Mutations in a minibinder against a Clostridiaceae arylesterase

The starting design is an 86-residue minibinder, modelled with its first helix lying across helices and loops of the target, an arylesterase from Clostridiaceae.

Target sequence: MKIVCIGDSITFGYGVQSNENWINILNDKLNITFINRGLNGDTSSGMLFRSYEDIIKLKPNGVIIMGGTNDFLMNYAYNKTLENITYISKEVMNYNIKVYIGIQPPTYPEVAKTFWDPYVNYEEVNIKIHNYRKNIIQFCKNKGIKFFDFFTLFNEHKNEWDSLYVDGIHPSAKGHKLISEEIIFSRL

Starting design: GKKKISPEELGFHLGRLYIFFSLSLDMILRVAKTPEHRNFGLDELKNSLEEAFSNLRDKFELTEEQSKIAVELFRALNEIADSYMG

Predicted structure:
Amino acid sequence: MKIVCIGDSITFGYGVQSNENWINILNDKLNITFINRGLNGDTSSGMLFRSYEDIIKLKPNGVIIMGGTNDFLMNYAYNKTLENITYISKEVMNYNIKVYIGIQPPTYPEVAKTFWDPYVNYEEVNIKIHNYRKNIIQFCKNKGIKFFDFFTLFNEHKNEWDSLYVDGIHPSAKGHKLISEEIIFSRL
Amino acid sequence: GKKKISPEELGFHLGRLYIFFSLSLDMILRVAKTPEHRNFGLDELKNSLEEAFSNLRDKFELTEEQSKIAVELFRALNEIADSYMG
Repeated sequence: MKIVCIGDSITFGYGVQSNENWINILNDKLNITFINRGLNGDTSSGMLFRSYEDIIKLKPNGVIIMGGTNDFLMNYAYNKTLENITYISKEVMNYNIKVYIGIQPPTYPEVAKTFWDPYVNYEEVNIKIHNYRKNIIQFCKNKGIKFFDFFTLFNEHKNEWDSLYVDGIHPSAKGHKLISEEIIFSRL
Repeated sequence: GKKKISPEELGFHLGRLYIFFSLSLDMILRVAKTPEHRNFGLDELKNSLEEAFSNLRDKFELTEEQSKIAVELFRALNEIADSYMG
């Protein structure tokens, strides 16, 4: 069984060793082949552009789609991100590939503004992720798509955010482990 | 009213757009298999640049000099994208 994971730097595993990213943890723990198609800096538009080459052409049994953080860092409206992710999902389903949606963790604003662009409003980024989350969950329910809500998961562990992030945007090794455990618990 | 923006803050916004453009362009050129696929990606990249430029102008009151710098960057990036159109 083969599952593609398409996304941005959170999927790529920026800031952690390859054996620490959530995709390779899944490869070690489950009898399923997970293929990493994360791309640092990617947006939902970039994911749409490469969706045929990186998902459909590989003929996987399933795909985990997680994107939009970079859209919101660029100050894009959440509805454009929603449009792109739902479009990818519907196109992929037409090829009999099972779709799973990952909803990205929040930023850690106090830390992100010290490591990254101080002129980005990371609280507003989190509001956009929250609005995207509400709408993408509705889409998933309407289509019978299983989703993993890492936004809620990380917010429920807010007292641990110092250990869950490397730089206020990217999960640490512990953050990646938390992501992988949620997927394993939820069963594919 | 739009808020004024320092040269430093403008530099961060333009730098972020340049980095976005560079990464997106590299991905488009590596992934595209046909001129049609490449041109589609380049058109979408240009649309994203226009939206970002519009958002910048909507949010901030730019001086004449700041506007000139921003416009020249957007024009240059569009010209680079156009140079790969076939």

Near one end of that helix, the binder's E8, E9 and F12 gather around target Y119. Binder R16 forms a salt bridge with target D117, and binder F20 rests against target T43 and M74. At the other end, binder M27, I28 and V31 surround target F49, joined by H37 and F40 from the binder's second helix.

All structures and binding changes here are computed, not measured in the lab. Each step mutates the incumbent, meaning the best design so far, and is compared with it.

1. A32→V: good idea or bad idea for binding? Bad idea; predicted binding drops. A32 sits in the binder loop after the first helix and only grazes target F49. With valine there, the binder has no dependable modelled position on the target. The branched side chain may crowd the turn, though no contact demonstrates this. The starting design remains the incumbent.

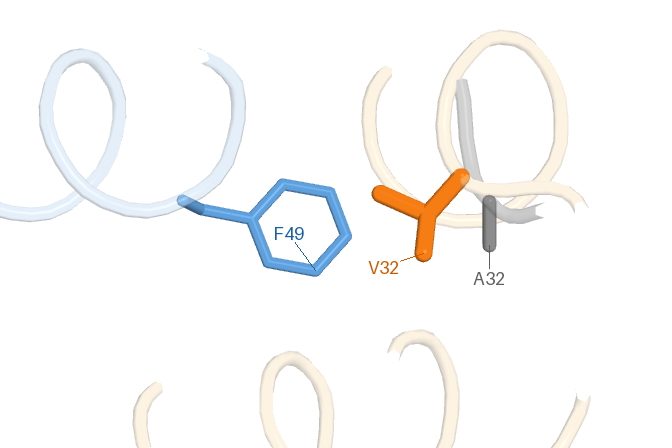
A32→V laid onto the earlier design's pose beside target F49, with the old side chain gray, the new one orange and the target's residues blue. The close-ups each come from a single predicted structure, whose polar contacts are dashed; the discussion ignores those that don't recur across predictions.

2. Would you say E9→G is a gain or a loss for binding? Seemingly a loss, as predicted. E9, early in the binder's first helix, leans on target Y119, whereas the variant's placement is uncertain. Glycine removes the side chain and tends to loosen helices, and either effect could be responsible. E9 stays.

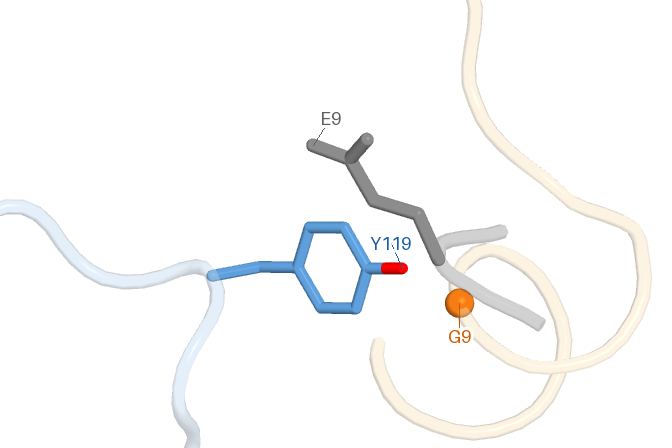
E9→G beside target Y119.

3. What is the binding consequence of E9→D? Decline, by the prediction. Aspartate keeps the charge, yet the model again cannot settle on a pose. It is shorter than glutamate and less suited to a helix, so both replacements suggest that reach toward target Y119 or helix stability matters beyond charge alone. The mutation is dropped.

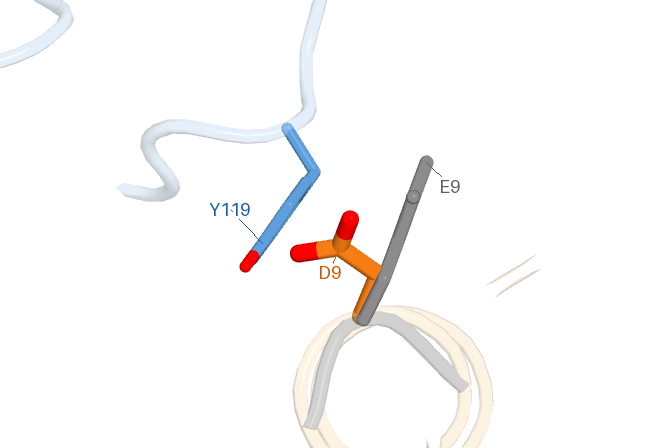
E9→D laid onto the earlier design's pose, with target Y119.

4. Is S48→D + E51→M a neutral change as far as binding goes? No, it is predicted to be beneficial. Both positions lie in the binder's second helix and previously just brushed target Y76. Now D48 hydrogen-bonds to target S45 and presses against Y76, while M51 lies against target Y76 and K80. Elsewhere, binder H13 meets target Y119, binder R16 hydrogen-bonds to the backbone of target L73, and binder K59 forms a salt bridge with target E124. The second helix appears more fully engaged, although this step cannot divide the credit. Both mutations enter the incumbent.

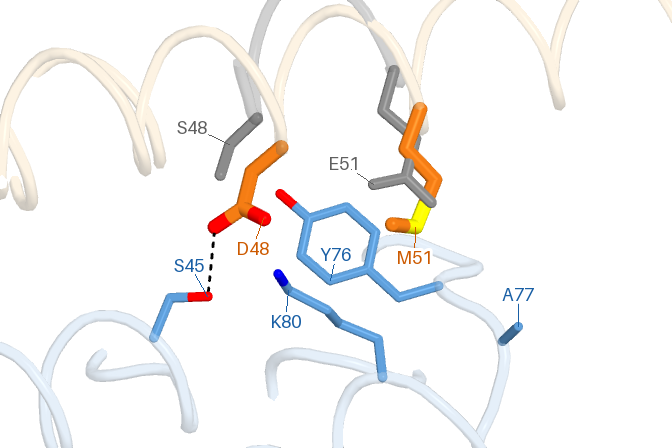
S48→D + E51→M with target S45, Y76, A77 and K80.

5. Compared with the incumbent, does the D48→F version have improved binding? No, predicted binding declines sharply. The aspartate bonds to target S45 and sits against target Y76, while the phenylalanine variant yields no trustworthy pose. The ring cannot make that hydrogen bond and may be too bulky for the space. D48 is kept.

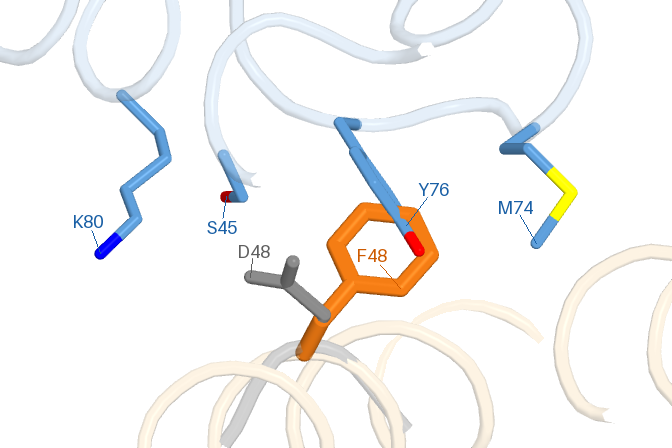
D48→F laid onto the earlier design's pose, with target S45, M74, Y76 and K80.

6. How about F12→Y + K33→F, good idea or bad? Bad idea; computed binding falls a long way. Binder F12 covers the target loop at D117, P118 and Y119, and K33, in the binder's own loop, rests on target E53. The variant adds a hydroxyl at one site and trades a charge for a ring at the other. Its placement is unresolved, so neither mutation can be singled out, and both are discarded.

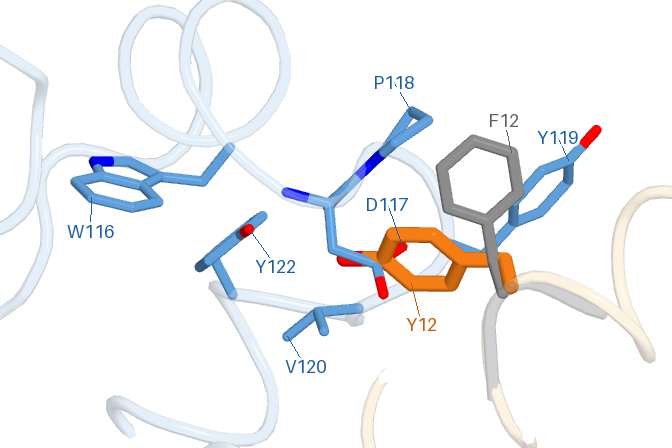
F12→Y laid onto the earlier design's pose, with target residues including D117, P118 and Y119.

7. In your view, is A32→Y a gain or a loss for binding? Seemingly a loss, and the predicted loss is large. Alanine's light touch on target F49 gives way to a complex the model cannot place reliably. Valine hurts here and the bigger tyrosine hurts badly, which suggests that this binder loop needs a small residue. A32 stays.

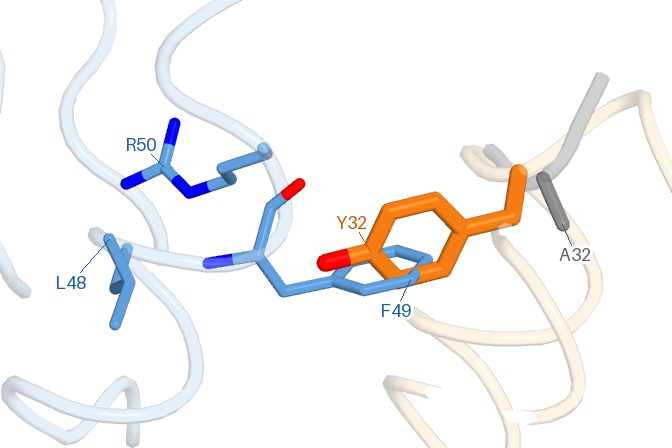
A32→Y laid onto the earlier design's pose, with target L48, F49 and R50.

8. Which verdict describes the effect of F12→K on binding? Decline, and a steep one in the prediction. The binder's phenylalanine offers a flat, nonpolar face to target D117, P118 and Y119, and with lysine no convincing pose emerges. A flexible, charged chain is probably a poor match for the proline and tyrosine rings, even with an aspartate nearby. F12 is retained.

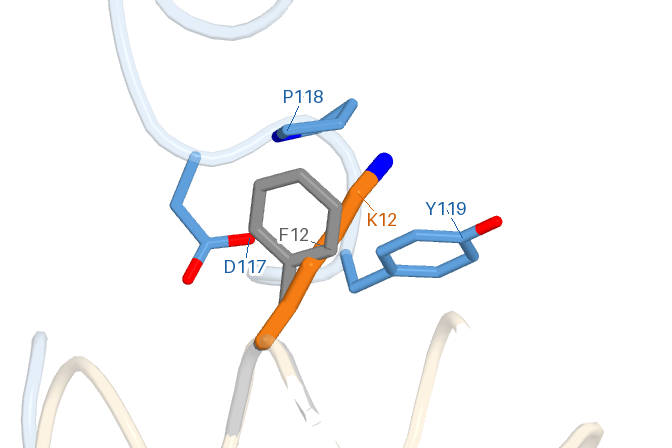
F12→K laid onto the earlier design's pose, with target D117, P118 and Y119.

9. Is H37→T neutral for binding? No, it is predicted to be strongly detrimental. H37, in the binder's second helix, both lies against target F49 and hydrogen-bonds to its backbone. The threonine variant has no well-defined position on the target. Threonine can form hydrogen bonds too, but is probably too short to do both jobs. H37 remains.

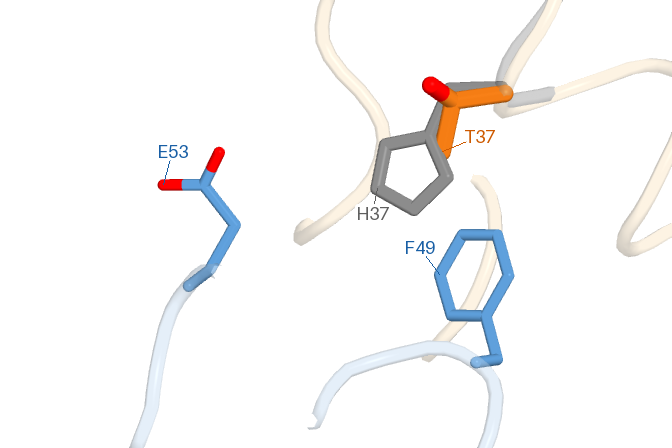
H37→T laid onto the earlier design's pose, with target F49 and E53.

10. Set against the incumbent, does S24→Q improve binding to the target? Yes, predicted binding improves. S24, in the binder's first helix, has no lasting contact with the target, whereas glutamine hydrogen-bonds to target D42. The longer side chain seems to span a gap that serine cannot, bringing an amide to an acidic loop residue. Q24 is carried forward.

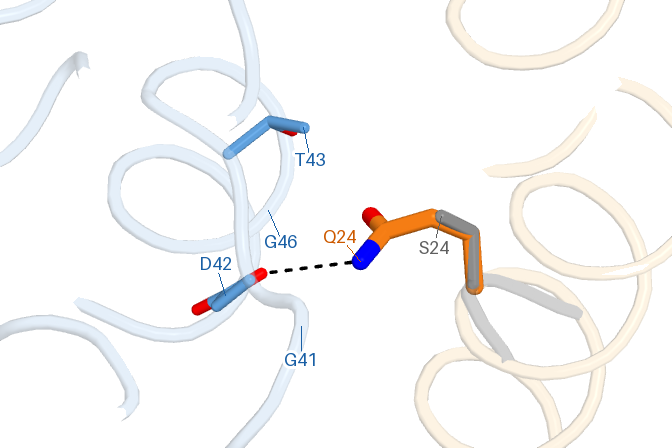
S24→Q with target G41, D42, T43 and G46.

11. F12→W + R16→L: good idea or bad idea? Bad idea; modelled binding drops heavily. Tryptophan still covers target D117, P118 and Y119. Leucine, however, gives up arginine's salt bridge to target D117 and its close fit against target M74 and V120, and only skims L73, D117 and V120. New contacts from binder E8 to target Y119, and from binder D48 and M51 to target K80, do not compensate. Losing arginine is a plausible cause, but the mutations are not tested apart. Neither is kept.

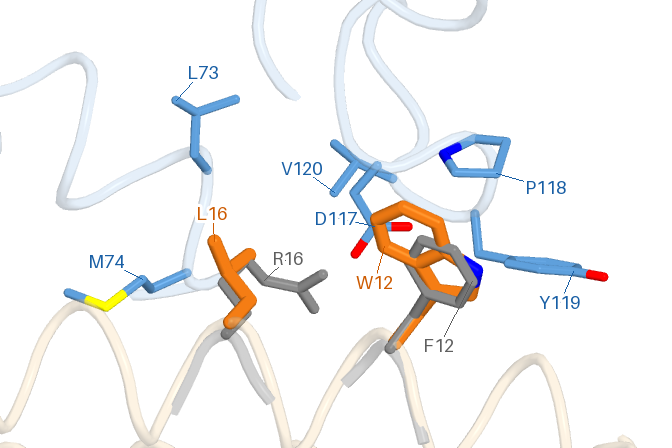
F12→W + R16→L with target L73, M74, D117, P118, Y119 and V120.

12. Would you call M51→E a gain or a loss for binding? Seemingly a large loss, by the calculation. This restores the binder's original glutamate while leaving D48, so it shows that methionine matters in its own right. Both side chains lie against target Y76, and binder D48 even gains a backbone hydrogen bond with that residue, so the contacts do not explain the drop. Perhaps nonpolar methionine suits the ring better, or glutamate repels the nearby D48. M51 stays.

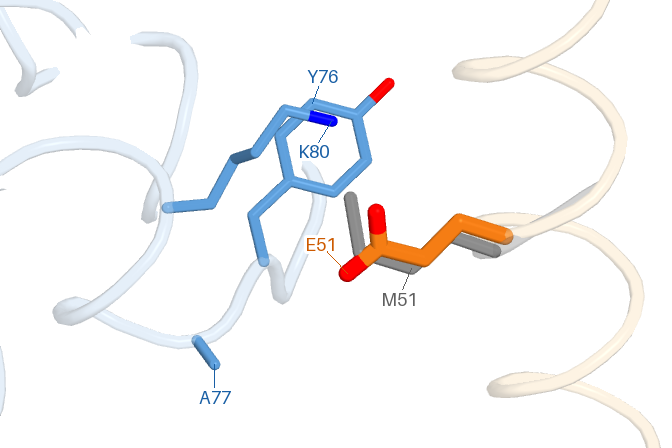
M51→E with target Y76, A77 and K80.

13. What does D48→M mean for binding? Decline, according to the prediction. Methionine still rests on target Y76, but the hydrogen bond to target S45 disappears, as does the salt bridge between binder K59 and target E124. Taken with the phenylalanine result, this suggests that nonpolar contact cannot replace aspartate's polar interaction. The incumbent keeps D48.

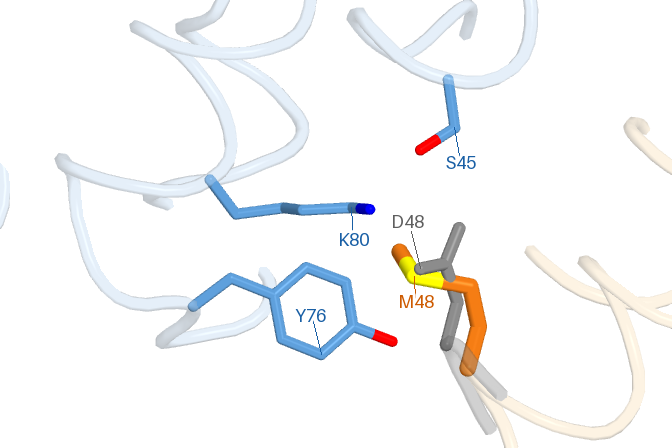
D48→M with target S45, Y76 and K80.

14. As far as binding goes, is L17→F a neutral change? No, the model finds it beneficial. Leucine and phenylalanine both meet target M74 from the binder's first helix. Elsewhere, binder E8 gains a hydrogen bond to target Y119 and binder D48 a salt bridge to target K80, while binder K59 loses its bridge to target E124. Aromatic rings pair well with methionine sulfur, so a better local fit may be the reason, possibly with a small shift of the binder. F17 joins the incumbent.

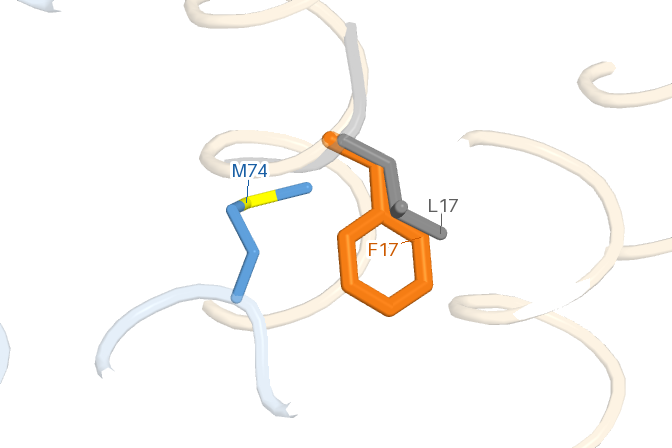
L17→F beside target M74.

15. Does the E9→W + E44→Y version bind better than the incumbent? No, predicted binding declines greatly. Binder E9 leans on target Y119, and E44, in the binder's second helix, forms a salt bridge with target K80. With large aromatic residues at both positions, the model finds no reliable arrangement. Earlier replacements of E9 also fare poorly, but the blame here cannot be assigned. Both mutations are set aside.

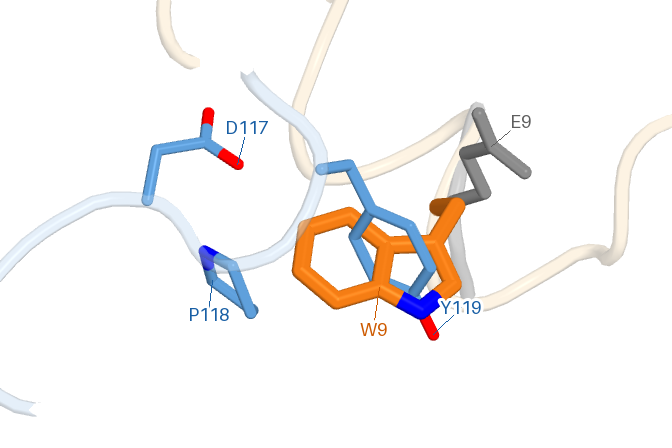
E9→W laid onto the earlier design's pose, with target D117, P118 and Y119.

16. And E44→L, good idea or bad for binding? Good idea; predicted affinity rises. The salt bridge to target K80 is exchanged for close contact with target S45, L48 and F49. Binder F40 gains contact with target L48 and F49, and binder D48 adds a backbone hydrogen bond with target Y76, though binder M27 and V31 lose touch with target R50. Leucine appears to extend the nonpolar cluster around target F49, while target K80 still has binder D48 as a partner. L44 is carried forward.

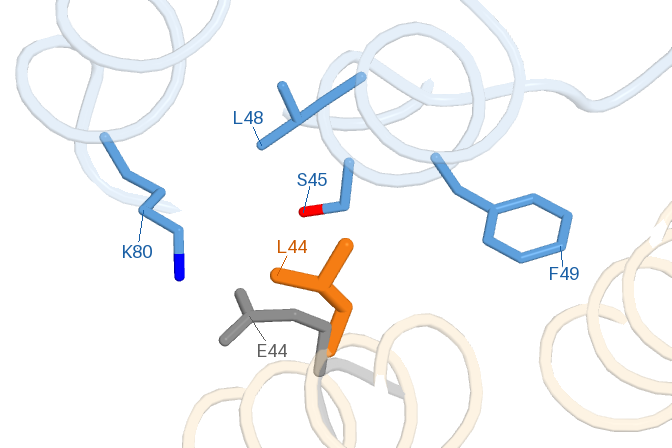
E44→L with target S45, L48, F49 and K80.

17. Is E8→I a gain or a loss for binding, would you say? Seemingly neither; the prediction is a wash. E8, early in the binder's first helix, rests on target Y119 and hydrogen-bonds to it, whereas isoleucine hardly reaches it. Those contacts therefore appear to contribute little. The incumbent is unchanged.

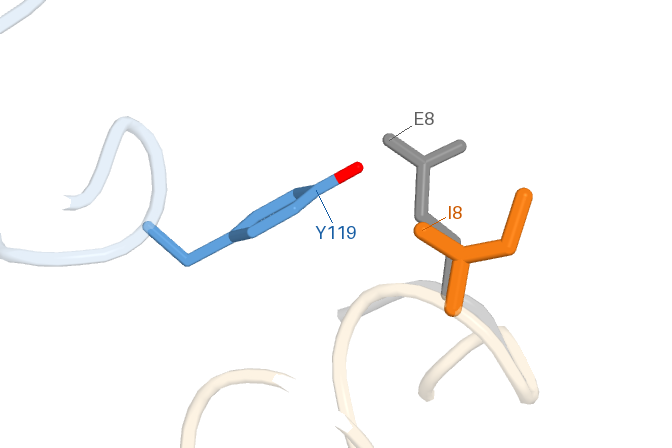
E8→I beside target Y119.

18. What verdict sums up the binding consequence of H13→L? Decline, as computed. H13, in the binder's first helix, sits against target Y119, but leucine keeps no consistent hold on the target. The backbone hydrogen bond between binder D48 and target Y76 is also lost. Histidine's flat, polar ring may suit the tyrosine better than a branched aliphatic chain does. H13 stays.

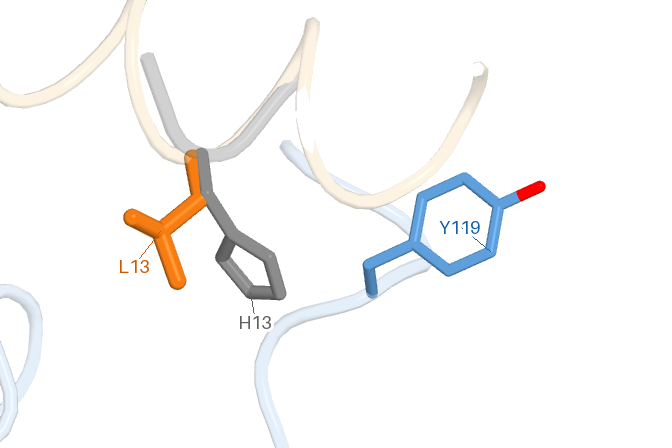
H13→L beside target Y119.

The best design overall is the incumbent from step 16, carrying L17→F + S24→Q + E44→L + S48→D + E51→M. It is predicted to bind far better than the start, and its interface is modelled with confidence.

Final design: GKKKISPEELGFHLGRFYIFFSLQLDMILRVAKTPEHRNFGLDLLKNDLEMAFSNLRDKFELTEEQSKIAVELFRALNEIADSYMG

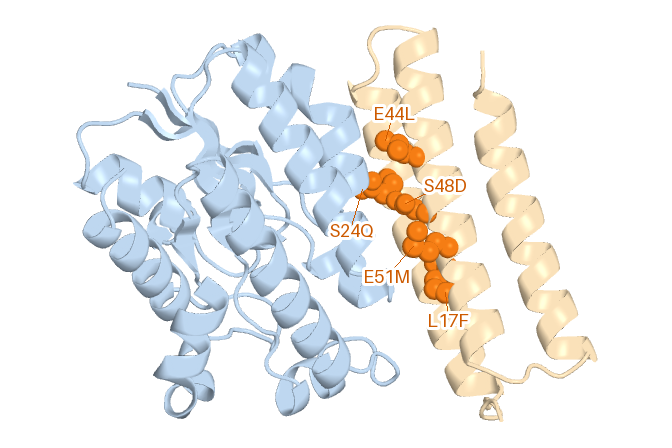
The whole final complex, with the target pale blue, the binder pale orange and the side chains that differ from the start as orange spheres.

What, then, does this target want from a binder? Along the first helix, the predictions favor E9, F12 and H13 against target Y119 and its loop, while binder position 8 is more forgiving. They favor phenylalanine at binder position 17, beside F20 on target M74, and a glutamine at 24 that reaches target D42. Binder R16, paired with target D117, looks worth keeping, although it is never changed alone.

Along the second helix, the predictions favor H37 and a nonpolar L44 around target F49, where binder M27, I28, V31 and F40 also gather. Near target S45, Y76 and K80, they favor a short, acidic side chain at binder position 48 and methionine at 51.

The changes they disfavor in the binder are added bulk at loop position 32, shorter residues at 9 or 37, lysine at 12, leucine at 13, glutamate at 51 and large nonpolar residues at 48. Trading an acid for a nonpolar side chain helps predicted binding at 44 and harms it one helical turn away at 48, so each side chain is best matched to the particular patch of target it faces.